# Side-chain swaps in a minibinder against a cyclophilin TM1367-like domain

The target is a cyclophilin TM1367-like domain-containing protein from unclassified Acidobacteriota.

Target sequence: MSGKDATVASERAIRIEADGTRVYAILAATPTADAVWDALPLHGAAQRWGEEVYFDVALKLPLEPEARAEVAVGDLGYWPQGPAIALFFGPTPASPGTTPVAASPVNVFGRITGDATRLARVRAGGKVRLTRLEG

Starting binder sequence: MREKRERVRRLLREIREVIRRSGKSEEEVYSQLEEIEKQLRENPDNPKLLDRIIIVLEKILRRLRQ

This is the structural model for those sequences.
């Protein structure tokens, strides 16, 4: 390992394919990210909630202490009430302004590394698949 | 499903009534309601969507009543 920092393990990168759009993400070092990684590949049908794409998953995970509704463009969130994985790329019906807000607190477990707004073309019903980028 | 749709309608009515009684402009709330109504029109029979909508509407109502 080069000296980029003493605590950095290998990055956990994933590919996100949604209705013909492909983006990539890096998972955080959280219990939710661990569970998602171990369950990959995951797939489902896209649902739209403004500038959020989400799909149902079978993972049952607790909310983490850092869970929040106010999130950032490019965040990957786990929404326990689905349960669902959410891909945020702009305001949602829960947003009073222009930033992403989830319907209720989510565990943020990763972030899209490129232009998350490319997800704007994803239609409800489109296929979503998350897979590991093995290194 | 019918119960959740009735709850959504009730919440929407209550929110509009609270705003009307207050006499204050709530442009952000109106924008959120417009988007929620669009979601309802586009997804008429989605119980998980109704759950998301109920959560947001209850949050708006609680804020308006403070």
């Amino acid at each position: 390992m080069s000296g980029k920092d003493a605590t950095v393990a290998s990055e956990r990168a994933i590919r996100i394919e949604a209705d013909g759009t492909r983006v990539y993400a890096i998972l955080a070092a959280t219990p939710t990210a661990d569970a998602v990684w171990d369950a990959l590949p995951l797939h489902g049908a896209a649902q739209r909630w403004g500038e959020e794409v989400y799909f149902d998953v079978a993972l049952k995970l607790p909310l983490e202490p850092e869970a929040r509704a106010e999130v950032a463009v490019g965040d990957l969130g786990y929404w326990p009430q689905g349960p669902a994985i959410a891909l945020f790329f702009g305001p949602t019906p829960a947003s009073p302004g222009t930033t992403p807000v989830a319907a209720s607190p989510v565990n943020v477990f990763g972030r899209i590394t490129g232009d998350a707004t490319r997800l704007a073309r994803v239609r409800a019903g489109g296929k979503v698949r998350l897979t590991r980028l093995e290194g | 499903m019918r119960e959740k749709r009735e709850r959504v309608r009730r919440l929407l009515r209550e929110i509009r009534e609270v705003i009307r009684r207050s006499g204050k402009s709530e442009e952000e709330v109106y924008s959120q309601l417009e988007e929620i109504e669009k979601q309802l029109r586009e997804n008429p029979d989605n119980p998980k969507l109704l759950d998301r909508i109920i959560i947001v509407l209850e949050k708006i109502l609680r804020r308006l009543r403070q």

Every structure and binding outcome here is a computed prediction, with no affinity measurement behind it.

## 1. I15->N

The swap I15->N is predicted to improve binding over the starting design. Position 15 lies in the binder's first helix, where neither isoleucine nor asparagine keeps contact with the target. Elsewhere, binder K48 gains packing against target D56, but the contacts do not explain how a remote swap would help. This candidate becomes the incumbent.

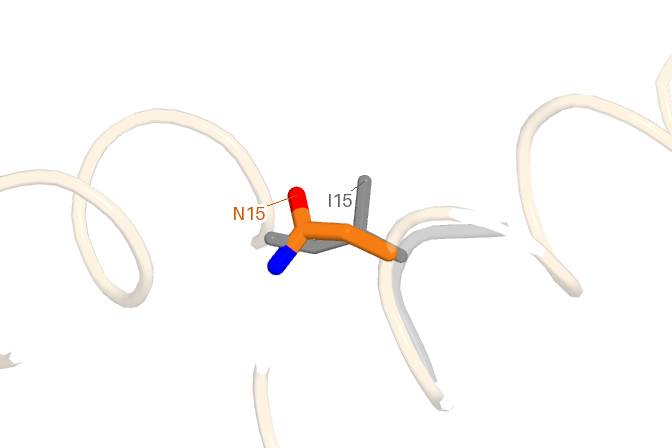
I15->N, with the old side chain gray and the new one orange; target residues, blue in these close-ups, are too distant to appear here. These views use one predicted model apiece and draw its polar contacts as dashes; the text goes by what most predictions agree on, which may be fewer bonds.

## 2. R52->G/I55->M

Making R52->G/I55->M in helix 3 is expected to reduce affinity sharply. In the incumbent, binder R52 lies against target W49, Y54, W79 and A103 and forms a salt bridge with target E52, while binder I55 rests on target S104. The candidate cannot be placed reliably on the target. Glycine gives up both the charge and the long side chain, a plausible cause, although the two swaps are not separated. Neither is kept.

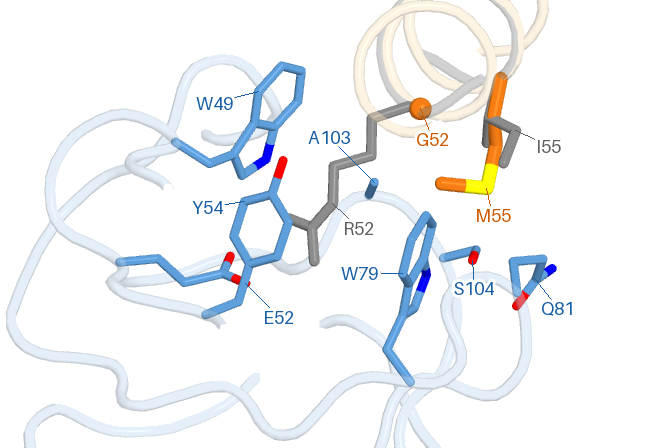
R52->G/I55->M laid onto the earlier design's pose, with target W49, E52, Y54, W79, A103 and S104.

## 3. Q32->S

With Q32->S, the design is far less likely to bind, by the model. The binder's glutamine reaches from helix 2 to hydrogen-bond with the backbone of target P93 and A94, and leans on target S95. With serine, no dependable bound arrangement emerges. Serine is also polar, but is probably too short to reach this loop. Q32 stays.

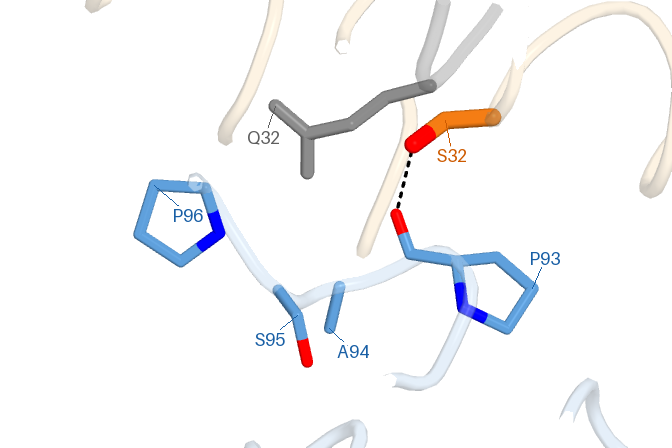
Q32->S beside target P93, A94, S95 and P96.

## 4. I53->M

The candidate carrying I53->M comes out behind in the prediction. Both side chains pack from helix 3 against target W49, so the contacts offer no clear reason. Methionine is similarly hydrophobic but more flexible than branched isoleucine, and its fit may depend on its surroundings. The incumbent stands.

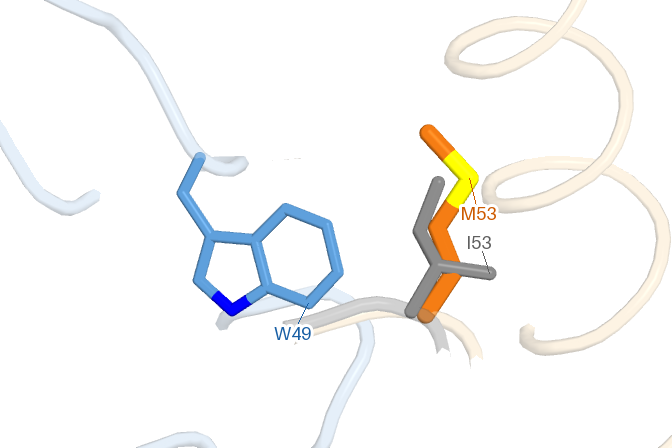
I53->M next to target W49.

## 5. E27->P

Predicted binding is essentially unchanged by E27->P. Neither residue at this helix 2 position has a lasting contact with the target. Proline often disrupts helices, yet it seems to be tolerated here, as does the loss of the negative charge. The swap is not carried forward.

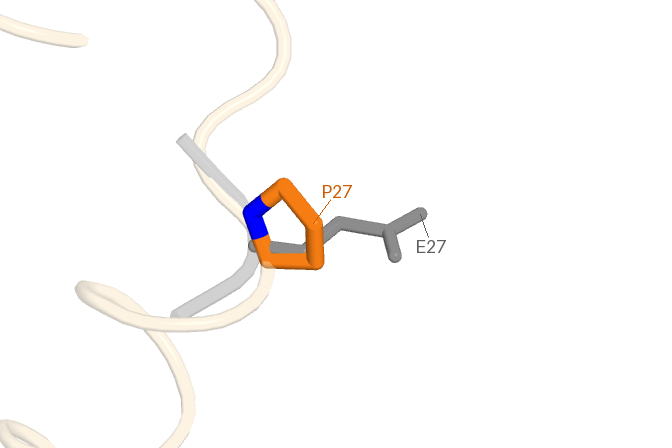
E27->P, with no target residue near enough to be drawn.

## 6. I55->N

The swap I55->N is predicted to diminish binding. On helix 3, isoleucine's packing against target S104 gives way to a hydrogen bond with the same residue, and binder Q32 gains a hydrogen bond to the backbone of target S95. These additions apparently do not repay the lost nonpolar contact, perhaps because polar groups must give up water to pair with one another. I55 is retained.

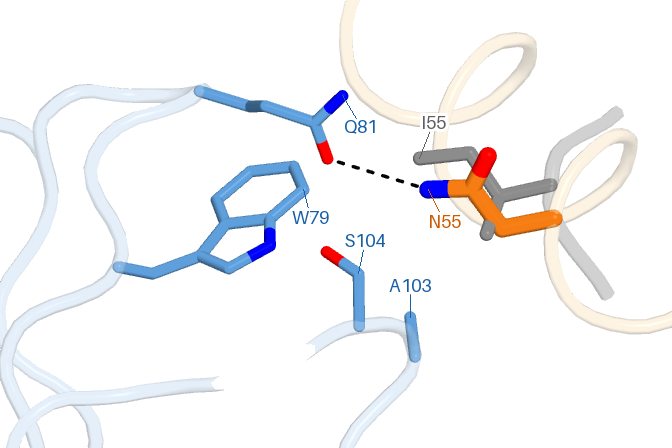
I55->N with target W79, Q81, A103 and S104.

## 7. E35->A/D45->N

Together, E35->A/D45->N are expected to enhance affinity. Alanine at position 35 of helix 2 sits against target P93, as glutamate does, while the binder's loop residue 45 has no stable target contact in either form. A small nonpolar group may suit the proline ring better than a carboxylate. Each swap also removes a negative charge, and this comparison cannot divide the credit. Both enter the incumbent.

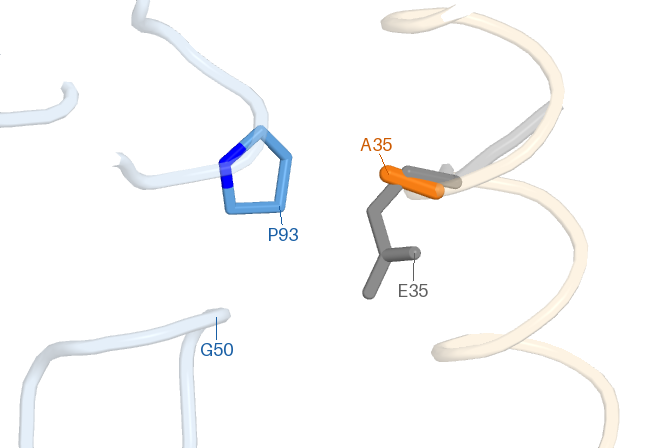
E35->A near target G50 and P93.

## 8. K48->S

By the model, K48->S makes the design more likely to bind. The lysine on helix 3 forms a salt bridge with target D56 and a hydrogen bond to the backbone of target G82, packing against both. Serine instead hydrogen-bonds to target Q47 and Y54, and binder Q39 gains a bond to the backbone of target G50. A short hydroxyl-bearing side chain may cost less to hold in place than a long, mobile lysine, even at the price of a salt bridge. S48 is adopted.

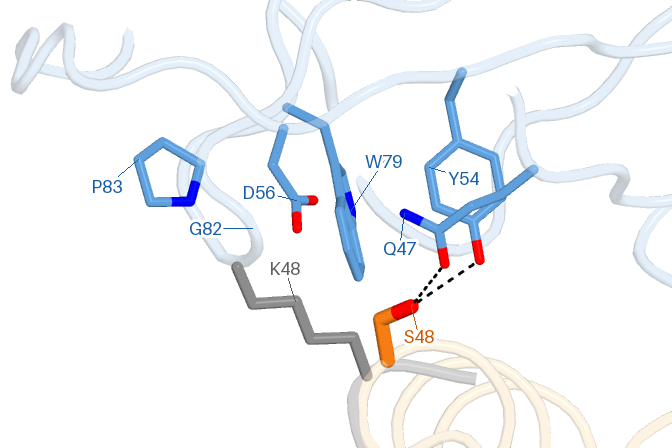
K48->S among target Q47, Y54, D56 and G82.

## 9. Q39->L/R52->W

The pair Q39->L/R52->W is predicted to impair binding severely, and no trustworthy complex results. In the incumbent, binder Q39 on helix 2 hydrogen-bonds to the backbone of target R48 and G50 and touches target W49 and P93. A leucine side chain cannot make those bonds. Tryptophan at binder position 52 cannot form the salt bridge to target E52, and may be too broad to fit among the aromatic rings. Either swap could contribute, and both are dropped.

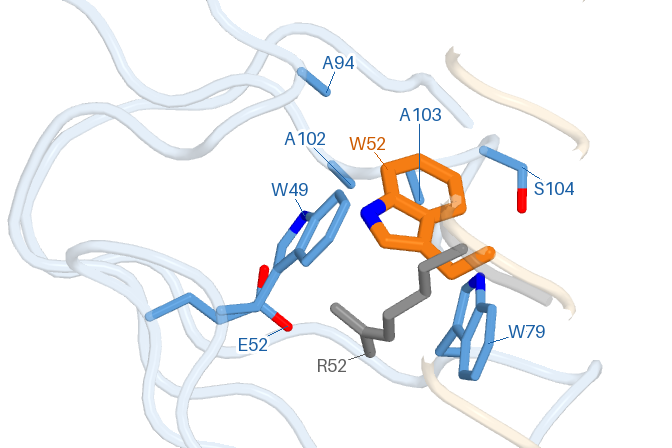
R52->W laid onto the earlier design's pose, with target W49, E52, W79, A94 and A103.

## 10. S31->G

S31->G comes out level with the incumbent in the prediction. Although it neighbors binder Q32 on helix 2, position 31 does not steadily engage the target as either serine or glycine. Any loosening of the helix by glycine has no evident effect, and the incumbent keeps its serine.

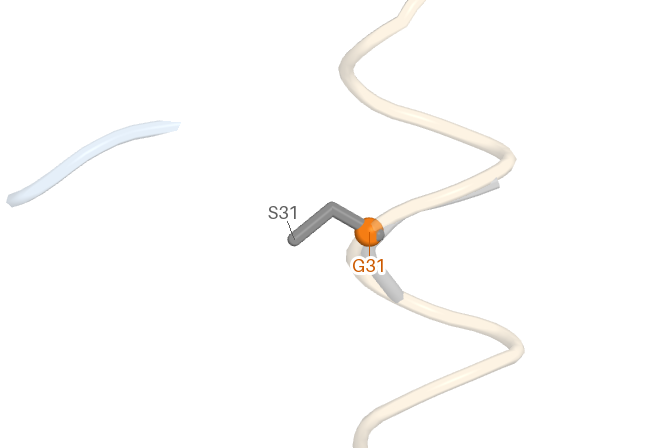
S31->G, with no target residue within drawing distance.

## 11. I36->V/R52->M

The candidate with I36->V/R52->M falls far behind in the prediction. Binder I36 on helix 2 only grazes target P93, and valine loses that touch. Methionine at position 52 still meets target W49, Y54, W79 and A103, but makes no salt bridge with target E52. The binder shifts, its Q32 losing a hydrogen bond to the backbone of target P93, and its Q39 those to target R48 and G50.

This suggests that nonpolar packing cannot stand in for arginine's charge, though the valine may share the blame. Neither swap is kept.

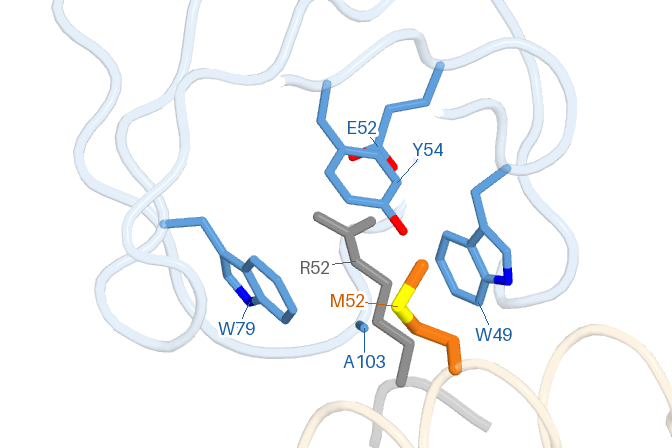
R52->M surrounded by target W49, E52, Y54, W79 and A103.

## 12. A35->E/S48->K

Restoring two starting residues through A35->E/S48->K is expected to reduce affinity greatly. The glutamate still rests on target P93. The lysine recovers its links to target D56 and G82, replacing serine's hydrogen bonds to target Q47 and Y54, and binder Q39 lets go of the backbone of target R48 and G50. The result agrees with the gains in candidates 7 and 8, and A35 and S48 remain.

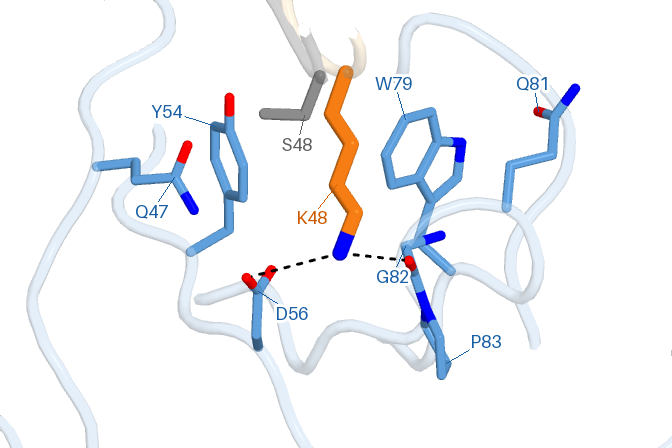
S48->K with target Q47, Y54, D56 and G82.

## 13. A35->E

On its own, A35->E is predicted to impair binding. Contact with target P93 persists, but binder Q39, a helical turn away, loses its packing against target W49 and its hydrogen bonds to the backbone of target R48 and G50. Alanine's advantage is thus isolated, and may lie in letting helix 2 settle closely against the target. The loss is smaller than in candidate 12, implying that lysine at binder position 48 adds its own penalty. The incumbent is unchanged.

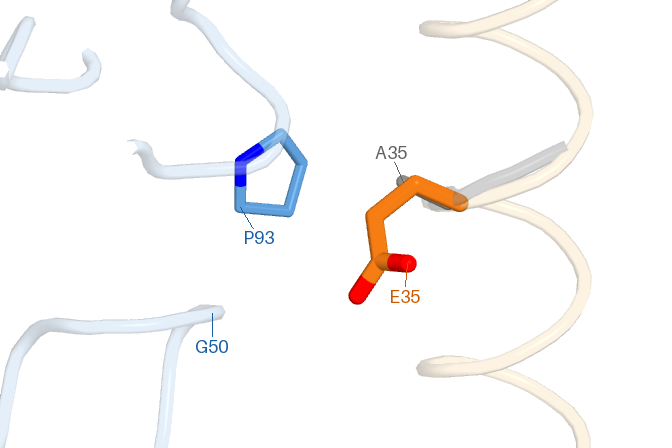
A35->E beside target G50 and P93.

## 14. V56->Y

The swap V56->Y leaves the design much less likely to bind, by the model. The valine on helix 3 nestles among target W49, A94 and A103, whereas the tyrosine variant finds no convincing placement. The space between a tryptophan and two alanines probably suits a compact hydrophobic group and cannot take a phenol ring. V56 stays.

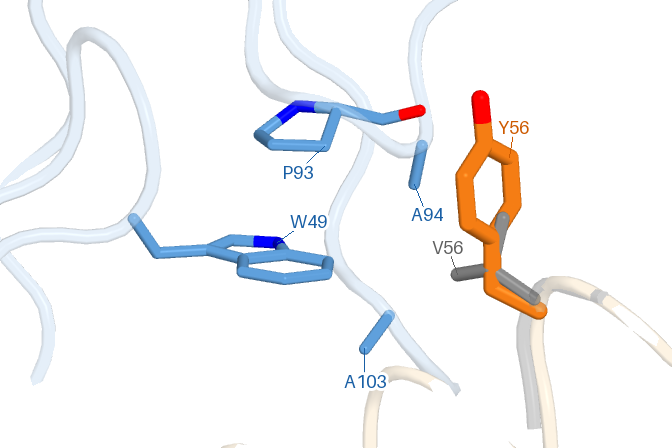
V56->Y laid onto the earlier design's pose, with target W49, P93, A94 and A103.

## 15. I55->S

I55->S is predicted to diminish binding markedly. Where the binder's isoleucine packs against target S104, serine only brushes target A103 and S104. Both polar replacements at this position fare poorly, and the smaller one fares worse, which suggests a need for nonpolar bulk that reaches the target loop. The swap is discarded.

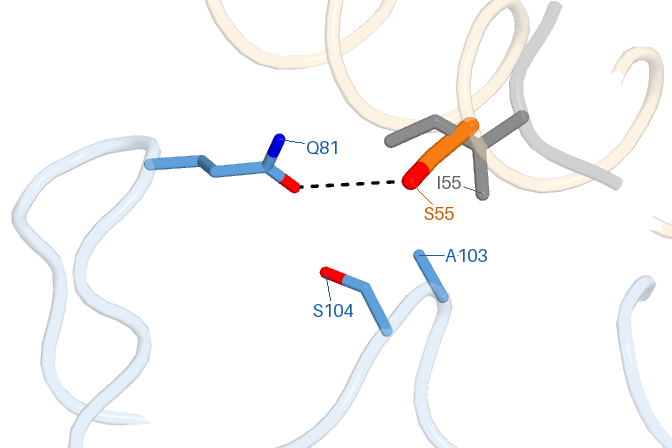
I55->S near target Q81, A103 and S104.

## 16. I53->M

Made again on an incumbent that now carries A35, N45 and S48, I53->M is predicted to boost binding. Methionine, like isoleucine, lies against target W49. Binder L49 gains contact with target Y54, while binder Q39 loses its packing against target P93 and its hydrogen bond to the backbone of target G50.

The same swap comes out behind in candidate 4, so its value depends on the rest of the binder. The intervening swaps may let helix 3 accommodate methionine better, though these mixed contact changes do not settle the matter. M53 is carried forward.

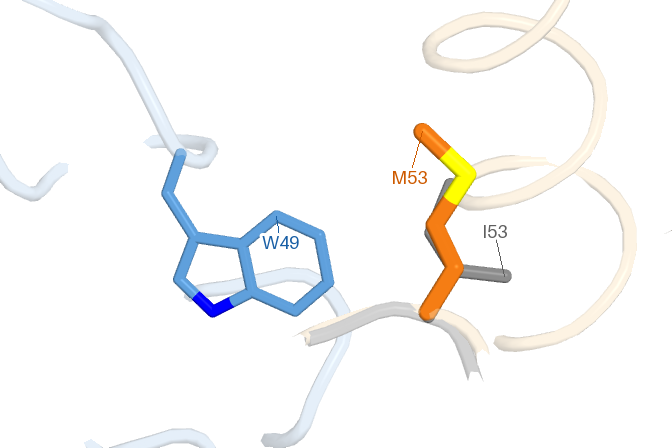
I53->M alongside target W49.

## 17. Q39->L/L49->M

The combination Q39->L/L49->M comes out ahead in the prediction. Leucine at binder position 39 forgoes the hydrogen bond to the backbone of target R48, keeps contact with target W49 and adds target P93. On helix 3, methionine at binder position 49 retains leucine's partners, target W49 and Y54.

A more continuous hydrophobic surface around the tryptophan may outweigh the lost bond, although neither swap is tested alone. Leucine's acceptability here also points to R52->W as the likelier problem in candidate 9. Both swaps join the incumbent.

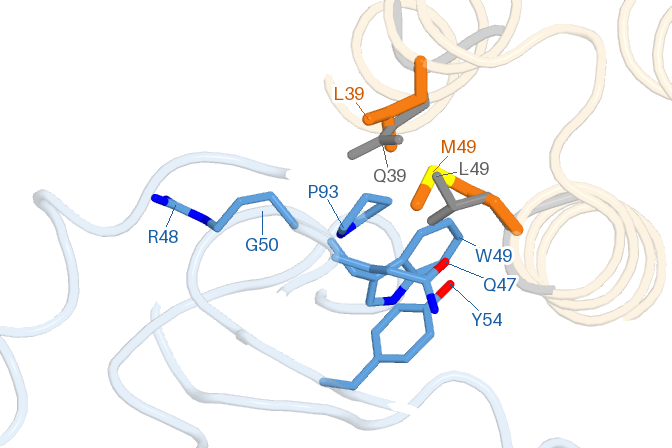
Q39->L/L49->M with target R48, W49, G50, Y54 and P93.

## 18. N46->Y/R52->M

N46->Y/R52->M is expected to reduce affinity substantially. In the binder's loop, N46 hydrogen-bonds to target Q47, whereas tyrosine finds no regular partner. Methionine at position 52 touches target W49, A94 and A103, without arginine's contacts to target Y54, W79 and E52. As the binder moves, its L39 parts from target P93, its S48 loses the bond to target Q47, and its M49 leaves target Y54.

As in candidate 11, methionine at position 52 accompanies a displaced binder, although the lost loop hydrogen bond may matter too. Both swaps are rejected.

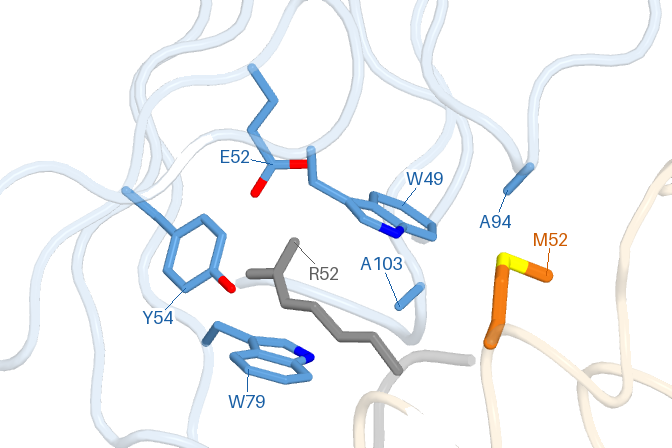
R52->M with target W49, E52, Y54, W79, A94 and A103.

## 19. V56->W

With V56->W, the candidate comes out far behind in the prediction. Valine's fit among target W49, A94 and A103 gives way to a complex that cannot be modelled with confidence. Tryptophan echoes tyrosine at this position, strengthening the inference that the site has little spare room. The incumbent keeps V56.

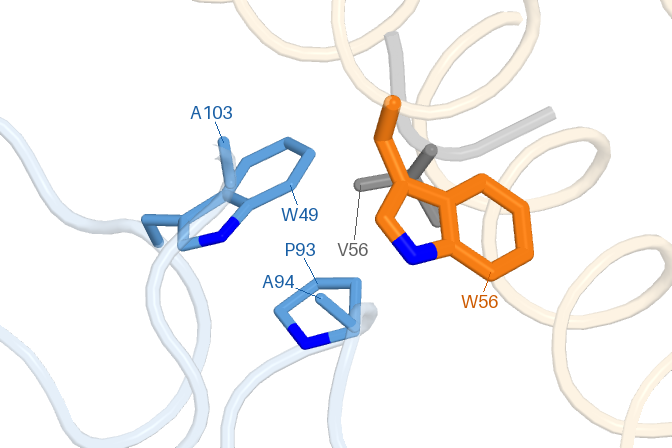
V56->W laid onto the earlier design's pose, with target W49, P93, A94 and A103.

## The final design

The best design overall is candidate 17, which carries I15->N/E35->A/Q39->L/D45->N/K48->S/L49->M/I53->M. It is far more likely to bind than the starting design, by the model, and its interface is predicted with confidence.

Final binder sequence: MREKRERVRRLLRENREVIRRSGKSEEEVYSQLEAIEKLLRENPNNPSMLDRMIIVLEKILRRLRQ

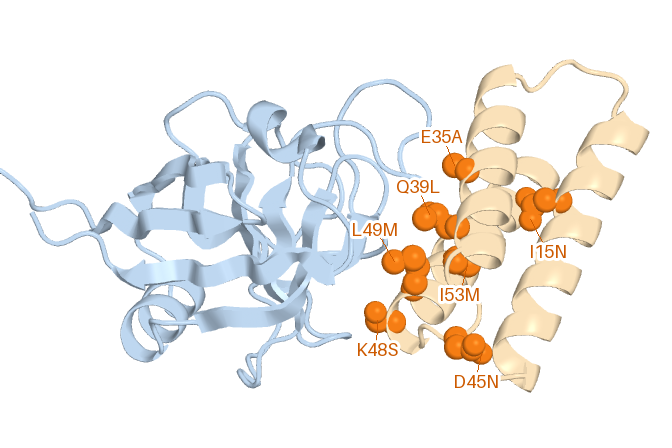
The whole final complex, with the target pale blue, the binder pale orange and the side chains that differ from the start as orange spheres.

## What this target wants from a binder

The predictions favor a binder whose helices 2 and 3 surround target W49 with nonpolar side chains: L39, M49, M53 and a compact V56, with methionine's advantage at 53 depending on context. Beside them, they favor arginine at binder position 52, which lies against target W49, Y54 and W79 while pairing with target E52. Every candidate lacking it falls far behind, though each also carries another swap.

Around this core, the favored binder has a glutamine at 32 long enough to reach the backbone of target P93 and A94, a small alanine at 35 against target P93, and a hydrophobic isoleucine at 55 against target S104. A short polar serine at 48 bonds to target Q47 and Y54, with binder N46 also engaging target Q47.

The predictions argue against large aromatic rings at binder position 56, removal of the arginine at 52, serine at 32, small polar residues at 55, and the longer charged residues glutamate at 35 and lysine at 48. An extra hydrogen bond or salt bridge does not by itself raise predicted affinity, and appears useful only where the side chain also fits its surroundings.